The target was a bacterial DUF2281 domain-containing protein.

Target sequence: MTPIETEILTSLNELDAMVRSIATADPKPDLLLMFSRLDQLTAQLPPTSDASLMHYMHKKSYEKARLWLQGREAENQRGSCRH

Starting minibinder sequence: SNFADALYEYLEESGLKIVIIFTILRVVVEKGLITIEEMVEIAEKILEKYKGTELSEKLYEQMKDILDQIKDSKDYAEKLDLIEAAVELAIDNQ

In silico complex, binder last:
Amino acid sequence: MTPIETEILTSLNELDAMVRSIATADPKPDLLLMFSRLDQLTAQLPPTSDASLMHYMHKKSYEKARLWLQGREAENQRGSCRH
Amino acid sequence: SNFADALYEYLEESGLKIVIIFTILRVVVEKGLITIEEMVEIAEKILEKYKGTELSEKLYEQMKDILDQIKDSKDYAEKLDLIEAAVELAIDNQ
Repeated sequence: MTPIETEILTSLNELDAMVRSIATADPKPDLLLMFSRLDQLTAQLPPTSDASLMHYMHKKSYEKARLWLQGREAENQRGSCRH
Repeated sequence: SNFADALYEYLEESGLKIVIIFTILRVVVEKGLITIEEMVEIAEKILEKYKGTELSEKLYEQMKDILDQIKDSKDYAEKLDLIEAAVELAIDNQ
């Protein structure tokens, strides 16, 4: 993974933890700051980045982006018979 | 569920933009933390609160129509596609 991809995955894992803690956390997680961070990181992706990752980050499909970065892209497909 | 109630209270008080709220709702549905039915209920309440402020009447009607389609669908994969469409609509109108 490139350094920017590592930063994105770290942030997406933090987002997962923040979301899971909403019911119990005090203080509540700062999701605005996290989403602002993810926008900044998306803008730093080089144009040579993988097309799926570019698509997921720009469409805010963050769970799909997390799975892609973990090598779990197969789990992002809902239909198996595209062809 | 307790999580769905806590999530609604968080989102209602947050002041977050609609695109961020629907992104969060998609994430929690995808992780199985709430059901699609719970997501629709939360989304409907949020849309009513934002109506006439951040949310134009046209965008409100388009989002409401997508939520109605989610409720009417009997196909889980179609429901997921419609959730994606709601987030994309929010992105396109931010």

Every structure and binding effect described here was predicted by computation rather than measured.

## Ile24Arg

Ile24, in the binder's second helix, lay against target Leu31 and Phe35. The predicted verdict on Ile24Arg was a heavy loss, so the starting design remained the parent, the best design so far and the basis for the next mutant. No reliable bound arrangement emerged, probably because a long, charged side chain could not be accommodated on this nonpolar patch.

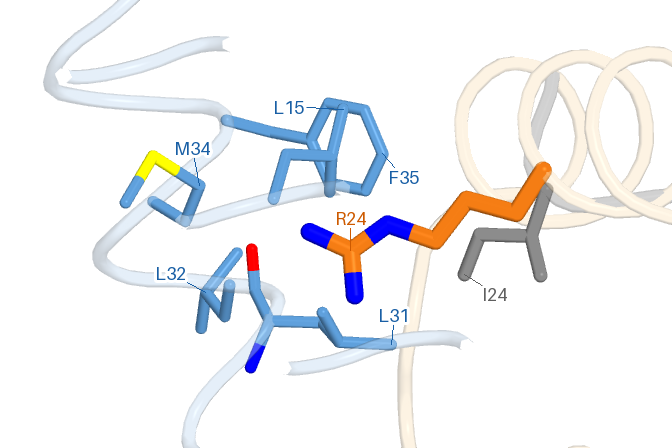
Ile24Arg laid onto the parent's pose, with the old side chain gray, the new one orange, and target Leu15, Leu31, Leu32, Met34 and Phe35 blue. Each close-up shows one of several predicted models, with close polar atoms joined by dashes; the text goes by what most predictions agree on, which may be fewer bonds.

## Leu33Gly

Leu33, in a binder loop, rested on target Arg20. The Leu33Gly mutant was predicted to bind far less tightly than the parent. Glycine made no lasting contact, and binder Lys31 stopped packing against target Glu63. Removing the leucine likely both stripped away contact surface and loosened the loop.

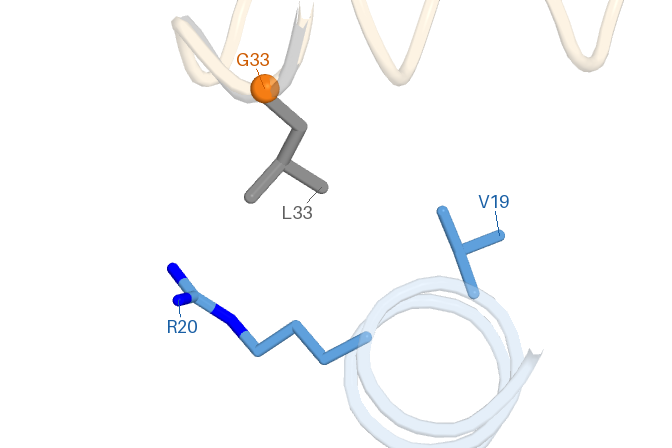
Leu33Gly beside target Val19 and Arg20.

## Thr23Val

Binder Thr23, in helix 2, touched target Phe35 and Tyr62. Set against the parent, Thr23Val bound more tightly in the model and was carried forward. Valine kept both aromatic partners and added target Lys60. Exchanging a hydroxyl for a methyl preserved the branched shape while presumably suiting the nonpolar surroundings better.

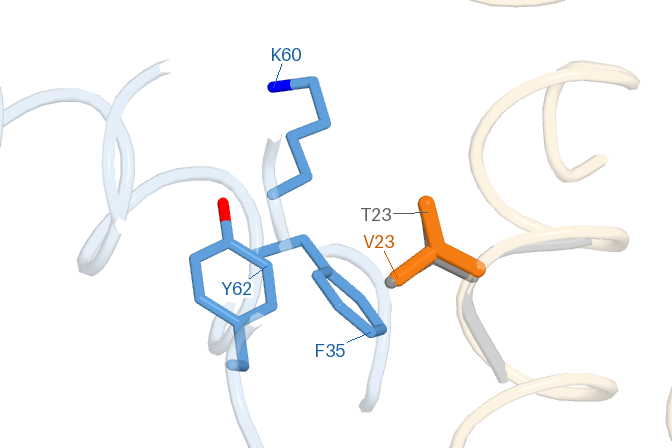
Thr23Val with target Phe35, Lys60 and Tyr62.

## Glu88Ser

Glu88, in binder helix 5, had no persistent partner on the target. The binder with Glu88Ser matched the parent in predicted affinity and, like any mutant that brought no gain, was set aside. Serine only grazed target Lys59, suggesting that neither side chain contributed much.

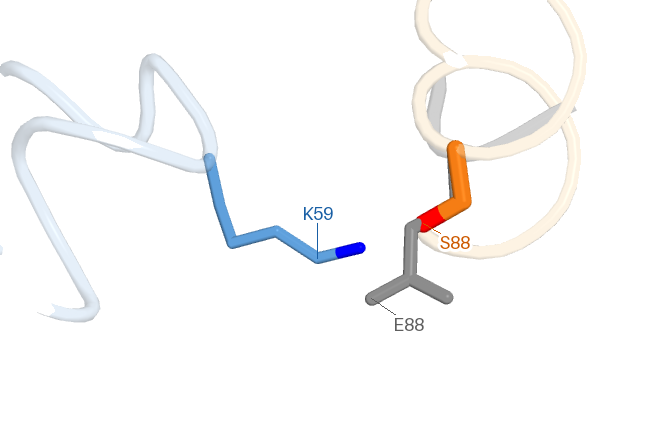
Glu88Ser near target Lys59.

## Phe3Met + Glu78Ser

Binder Phe3, in helix 1, met target Ile22 and Ala23, while Glu78, in helix 5, made no regular contact. Predicted binding under Phe3Met + Glu78Ser was preserved. Methionine brushed target Val19, Ile22 and Ala23, and binder Val28 and Leu33 gained packing against Val19, which may have offset the missing ring.

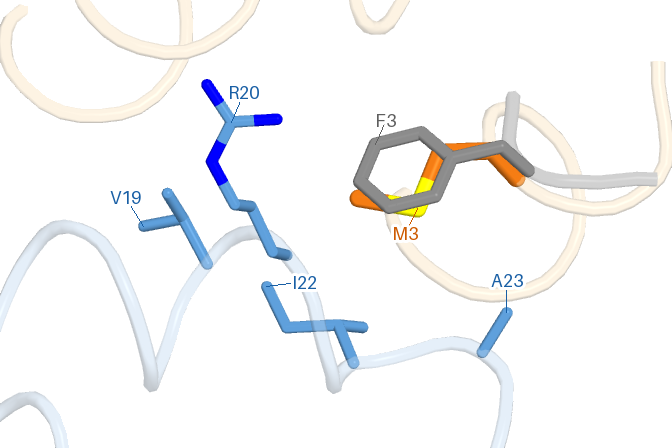
Phe3Met with target Val19, Arg20, Ile22 and Ala23.

## Arg26Leu

Arg26, in binder helix 2, hydrogen-bonded to the backbone of target Lys60 and leaned on the adjacent Ser61. The computed verdict on Arg26Leu was neutral. Leucine retained neither contact, while binder Glu88 settled against target Lys59. The hydrogen bond apparently had little net value, as is common where water competes.

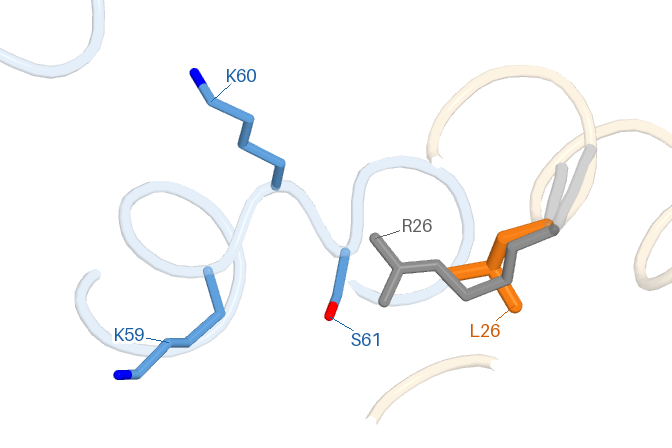
Arg26Leu beside target Lys59, Lys60 and Ser61.

## Tyr10Trp

Binder Tyr10, in helix 1, nestled against target Ile22, Lys28 and Leu31 and hydrogen-bonded to the target backbone at Pro29 and Leu31. The Tyr10Trp mutant was expected to bind less tightly than the parent. Tryptophan touched all of these residues without forming the hydrogen bonds, and binder Phe3 lost target Ala23. The bulkier ring may have disturbed the seating of the helix.

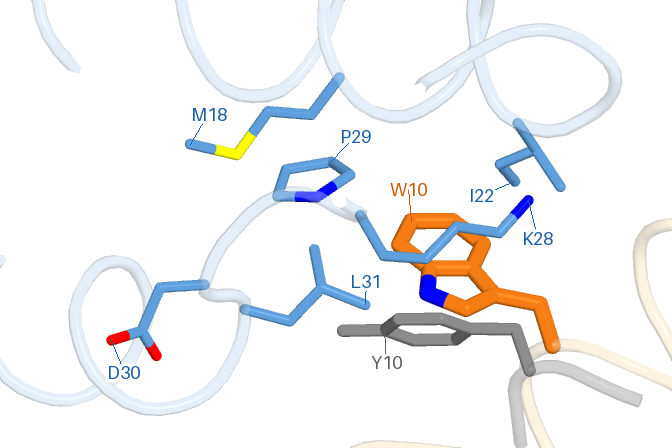
Tyr10Trp among target Met18, Ile22, Lys28, Pro29, Asp30 and Leu31.

## Phe3Ala + Glu88Arg

Binder Phe3 covered target Ile22 and Ala23, whereas Glu88 had no stable partner. Compared with the parent, Phe3Ala + Glu88Arg was predicted to bind far more weakly. Alanine scarcely reached Ala23, and arginine brought a positive charge close to target Lys59. Binder Leu33 gained target Val19, but binder Glu30 lost target Glu63. Lost packing and charge repulsion were both plausible causes, and their shares could not be separated.

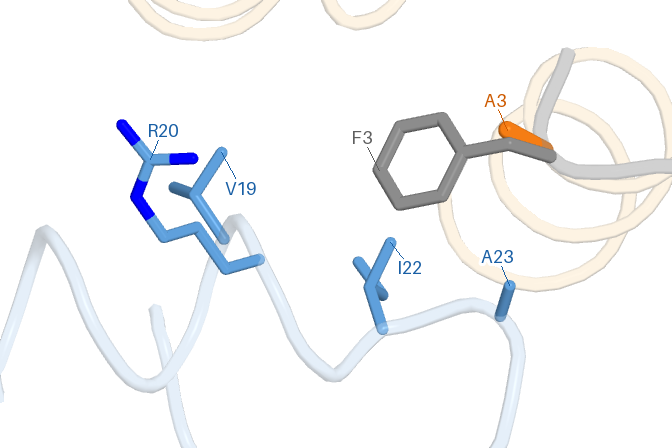
Phe3Ala with target Val19, Arg20, Ile22 and Ala23.

## Glu30Gln + Gln94Met

Glu30, in binder helix 2, lay against target Glu63, and the binder's terminal Gln94 skimmed target Lys60. The binder with Glu30Gln + Gln94Met underperformed the parent in modelled binding. Gln30 kept its contact, Met94 found no steady partner, and binder Ile20 gained Lys60. These contacts did not explain the decline.

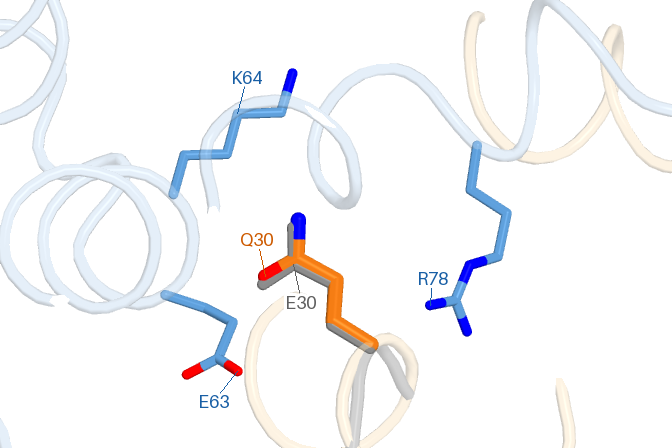
Glu30Gln near target Glu63, Lys64 and Arg78.

## Leu7Val + Asp81Tyr

Binder Leu7, in helix 1, touched target Ile22, and binder Asp81, in helix 5, grazed target Arg82. Computed binding was maintained with Leu7Val + Asp81Tyr. Tyrosine did not engage the target, while valine still reached Ile22, suggesting that a shorter aliphatic group sufficed.

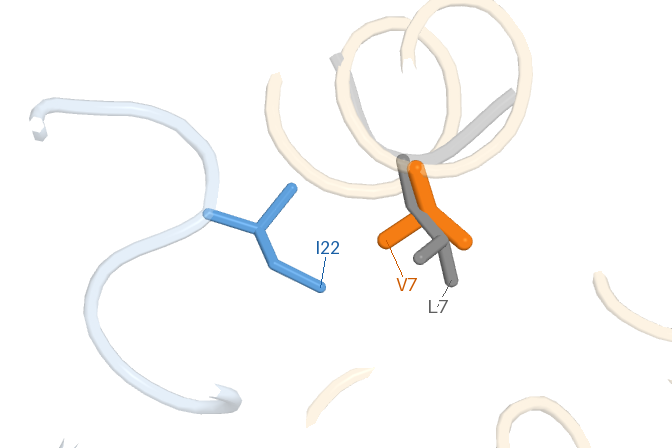
Leu7Val beside target Ile22.

## Val27Leu

Val27, in binder helix 2, sat against target Val19. Val27Leu registered a predicted gain and became the parent, retaining Thr23Val. Leucine contacted target Leu15 and Glu63 instead, and its extra reach probably allowed a snugger hydrophobic fit against Leu15.

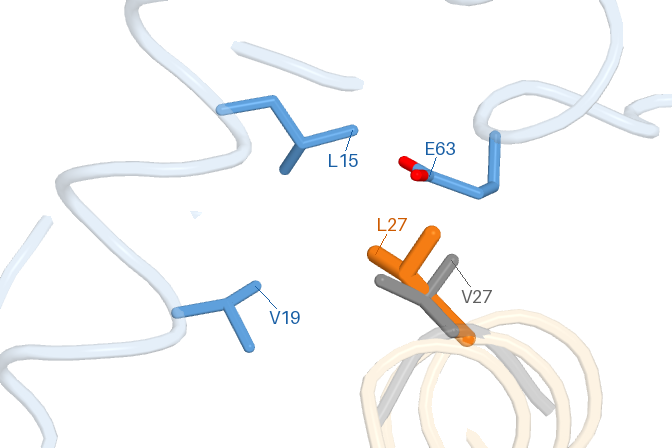
Val27Leu with target Leu15, Val19 and Glu63.

## Glu88Asp

In the new parent, binder Glu88 formed a salt bridge with target Lys59. The Glu88Asp mutant was predicted to bind about as tightly as the parent. The shorter acid made only glancing contact with the lysine, implying that the bridge was dispensable.

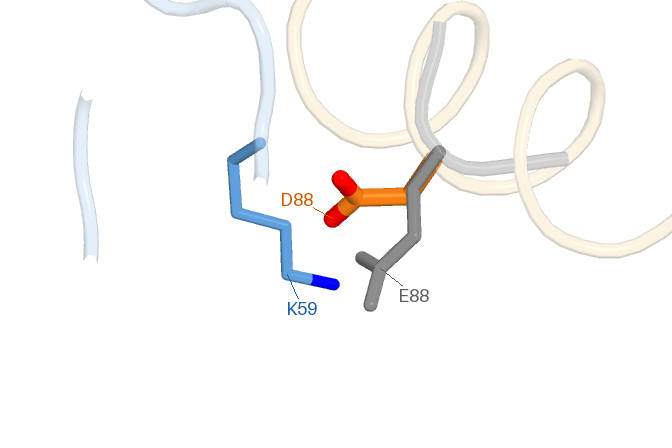
Glu88Asp near target Lys59.

## Ala6Leu + Glu30Lys

Binder Ala6, in helix 1, contacted target Ala23, and binder Glu30 contacted target Glu63. Relative to the parent, Ala6Leu + Glu30Lys bound more weakly in the model. Leucine stayed on Ala23, but Lys30 disengaged. Binder Leu27 and Leu33 gained target Val19, while binder Lys31 lost its packing against Glu63 and binder Glu84 its salt bridge to target Lys64. Crowding at position 6 or added positive charge near the target's lysines might have been responsible, but neither mutation was tested alone.

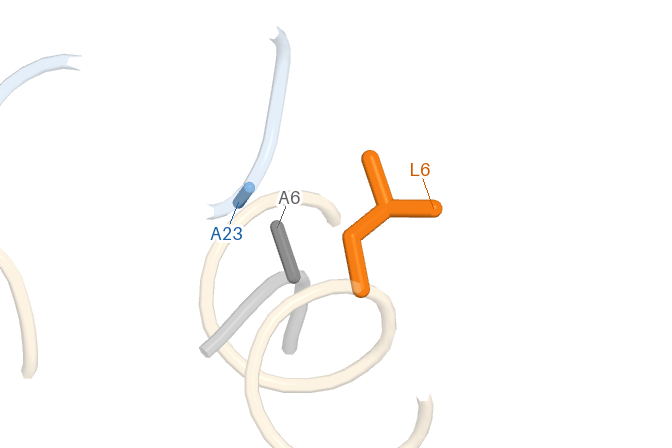
Ala6Leu beside target Ala23.

## Ile91Val + Gln94Ala

Ile91, in binder helix 5, rested on target Lys59, and binder Gln94 lightly touched target Lys60. The binder with Ile91Val + Gln94Ala was level with the parent in predicted affinity. Valine kept Lys59, and alanine had no lasting contact. Binder Asp92 gained a salt bridge to Lys59, while binder Lys31 ceased packing against target Glu63. This end of the binder seemed tolerant of trimming.

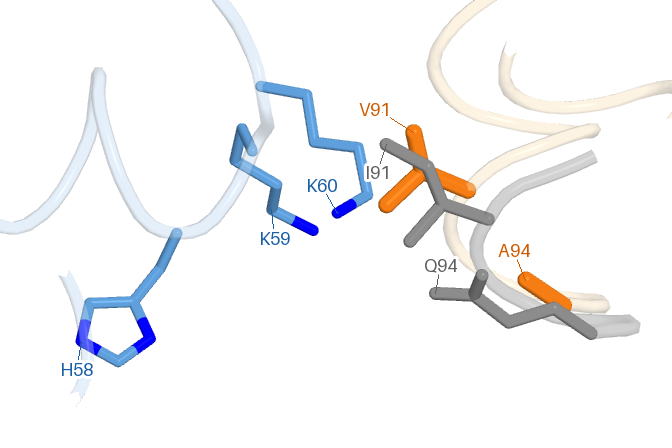
Ile91Val + Gln94Ala with target His58, Lys59 and Lys60.

## Tyr76Phe

Tyr76, in binder helix 5, made no sustained contact with the target. Predicted binding under Tyr76Phe was essentially unchanged. Phenylalanine made none either, so the deleted hydroxyl probably played no part in recognition.

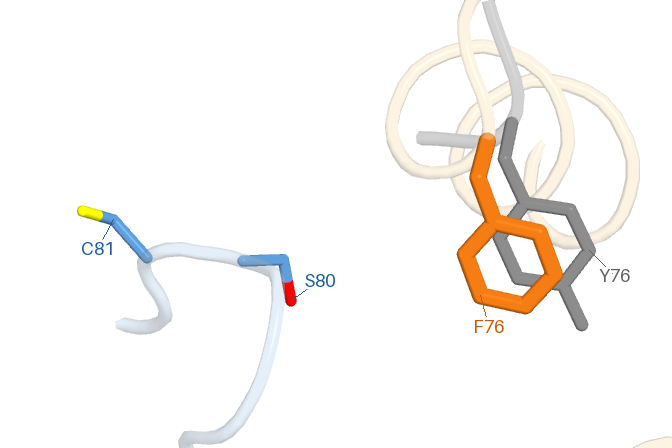
Tyr76Phe with target Ser80 and Cys81.

## Ile20Asn + Ile24Thr

In binder helix 2, Ile20 touched target Phe35 and Lys60, and Ile24 touched target Leu31 and Phe35. The computed verdict on Ile20Asn + Ile24Thr was a gain, and both mutations passed into the parent. Asparagine kept Phe35, while threonine only brushed Leu31 and Phe35. Binder Leu16 now packed against those same target residues, and binder Val19 reached target Lys60. Binder Lys31 lost its packing against target Glu63, and binder Glu84 its bridge to target Lys64. Smaller side chains may have let their neighbours close in, although neither mutation could be credited individually.

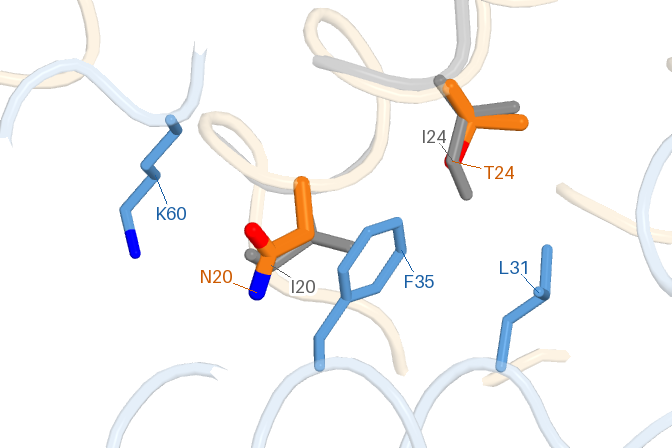
Ile20Asn + Ile24Thr with target Leu31, Phe35 and Lys60.

## Ala6Asp + Glu84Asp

Binder Ala6 met target Ala23, and Glu84, in binder helix 5, now rested on target His83. The Ala6Asp + Glu84Asp mutant was expected to bind about as well as the parent. Asp6 kept Ala23, Asp84 grazed target Lys64, and binder Val28 gained target Val19. Both mutated positions appeared to accept a short acid.

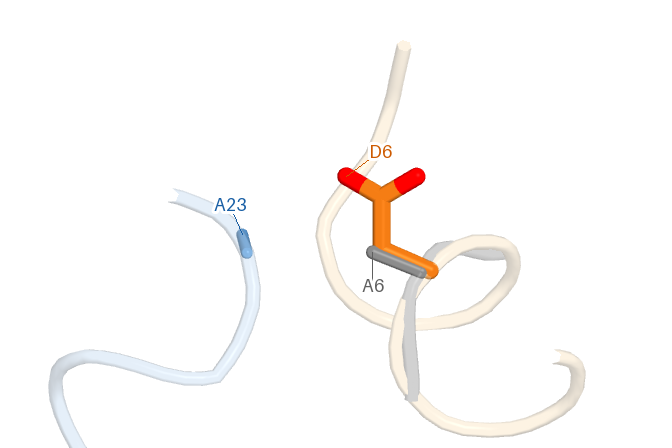
Ala6Asp beside target Ala23.

## Tyr10Leu

Binder Tyr10 still contacted target Ile22, Lys28 and Leu31, with hydrogen bonds to the target backbone at Pro29 and Leu31. Tyr10Leu and the parent were predicted to bind about equally. Leucine packed against Lys28, Pro29 and Leu31. Binder Phe3 and Ala6 took over Ile22, and binder Glu30 lost target Glu63. The hydrogen bonds thus seemed replaceable, making bulk or shape the likelier problem with tryptophan.

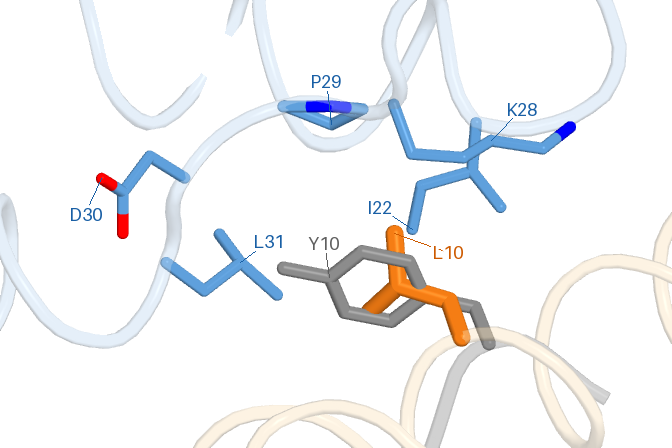
Tyr10Leu among target Ile22, Lys28, Pro29, Asp30 and Leu31.

## Asn20Asp

Asn20, in binder helix 2, lay against target Phe35. The binder with Asn20Asp matched the parent in modelled binding. Aspartate kept Phe35 and added a salt bridge to target Lys60, whose benefit may have been cancelled by the cost of partly dehydrating the charge.

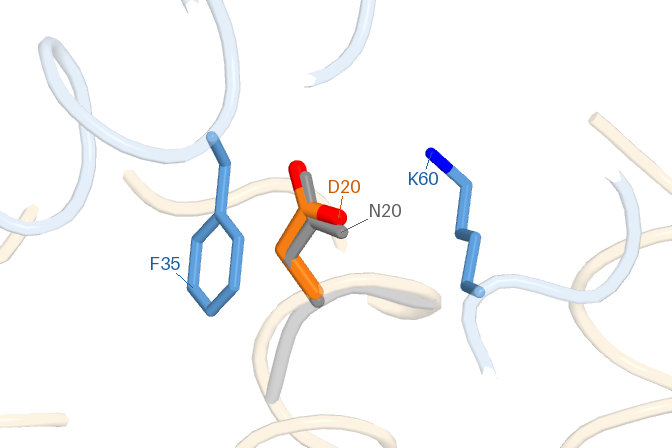
Asn20Asp with target Phe35 and Lys60.

## What the predictions favored

The best design carried Ile20Asn + Thr23Val + Ile24Thr + Val27Leu. It had a confidently modelled interface and was predicted to bind far better than the starting design.

Final sequence: SNFADALYEYLEESGLKIVNIFVTLRLVVEKGLITIEEMVEIAEKILEKYKGTELSEKLYEQMKDILDQIKDSKDYAEKLDLIEAAVELAIDNQ

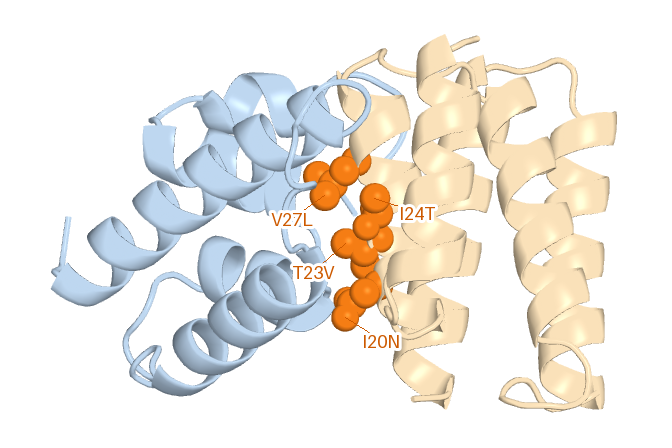
The final complex, with the target pale blue, the binder pale orange and side chains differing from the start as orange spheres.

The predictions favored well-fitted aliphatic groups on binder helix 2: valine at position 23, against target Phe35, Lys60 and Tyr62, and leucine at 27, reaching target Leu15. Compact polar residues at 20 and 24 were favored as a pair, with binder Leu16 covering target Leu31 and Phe35. Binder Leu33, against target Val19 and Arg20, was important to retain.

On helix 1, a sizeable nonpolar residue appeared preferable at position 3, and tyrosine or leucine served at 10. Binder Lys31 formed salt bridges with target Asp16 and Glu63 but was never varied. Polar contacts from binder positions 26 and 88 seemed expendable, and a new salt bridge from 20 brought no gain.

The predictions argued most strongly against arginine at 24, glycine at 33, and alanine at 3 combined with arginine at 88. They also disfavored tryptophan at 10 and both double mutants that replaced binder Glu30. Overall, side-chain fit appeared to matter more to this target than additional polar bonds.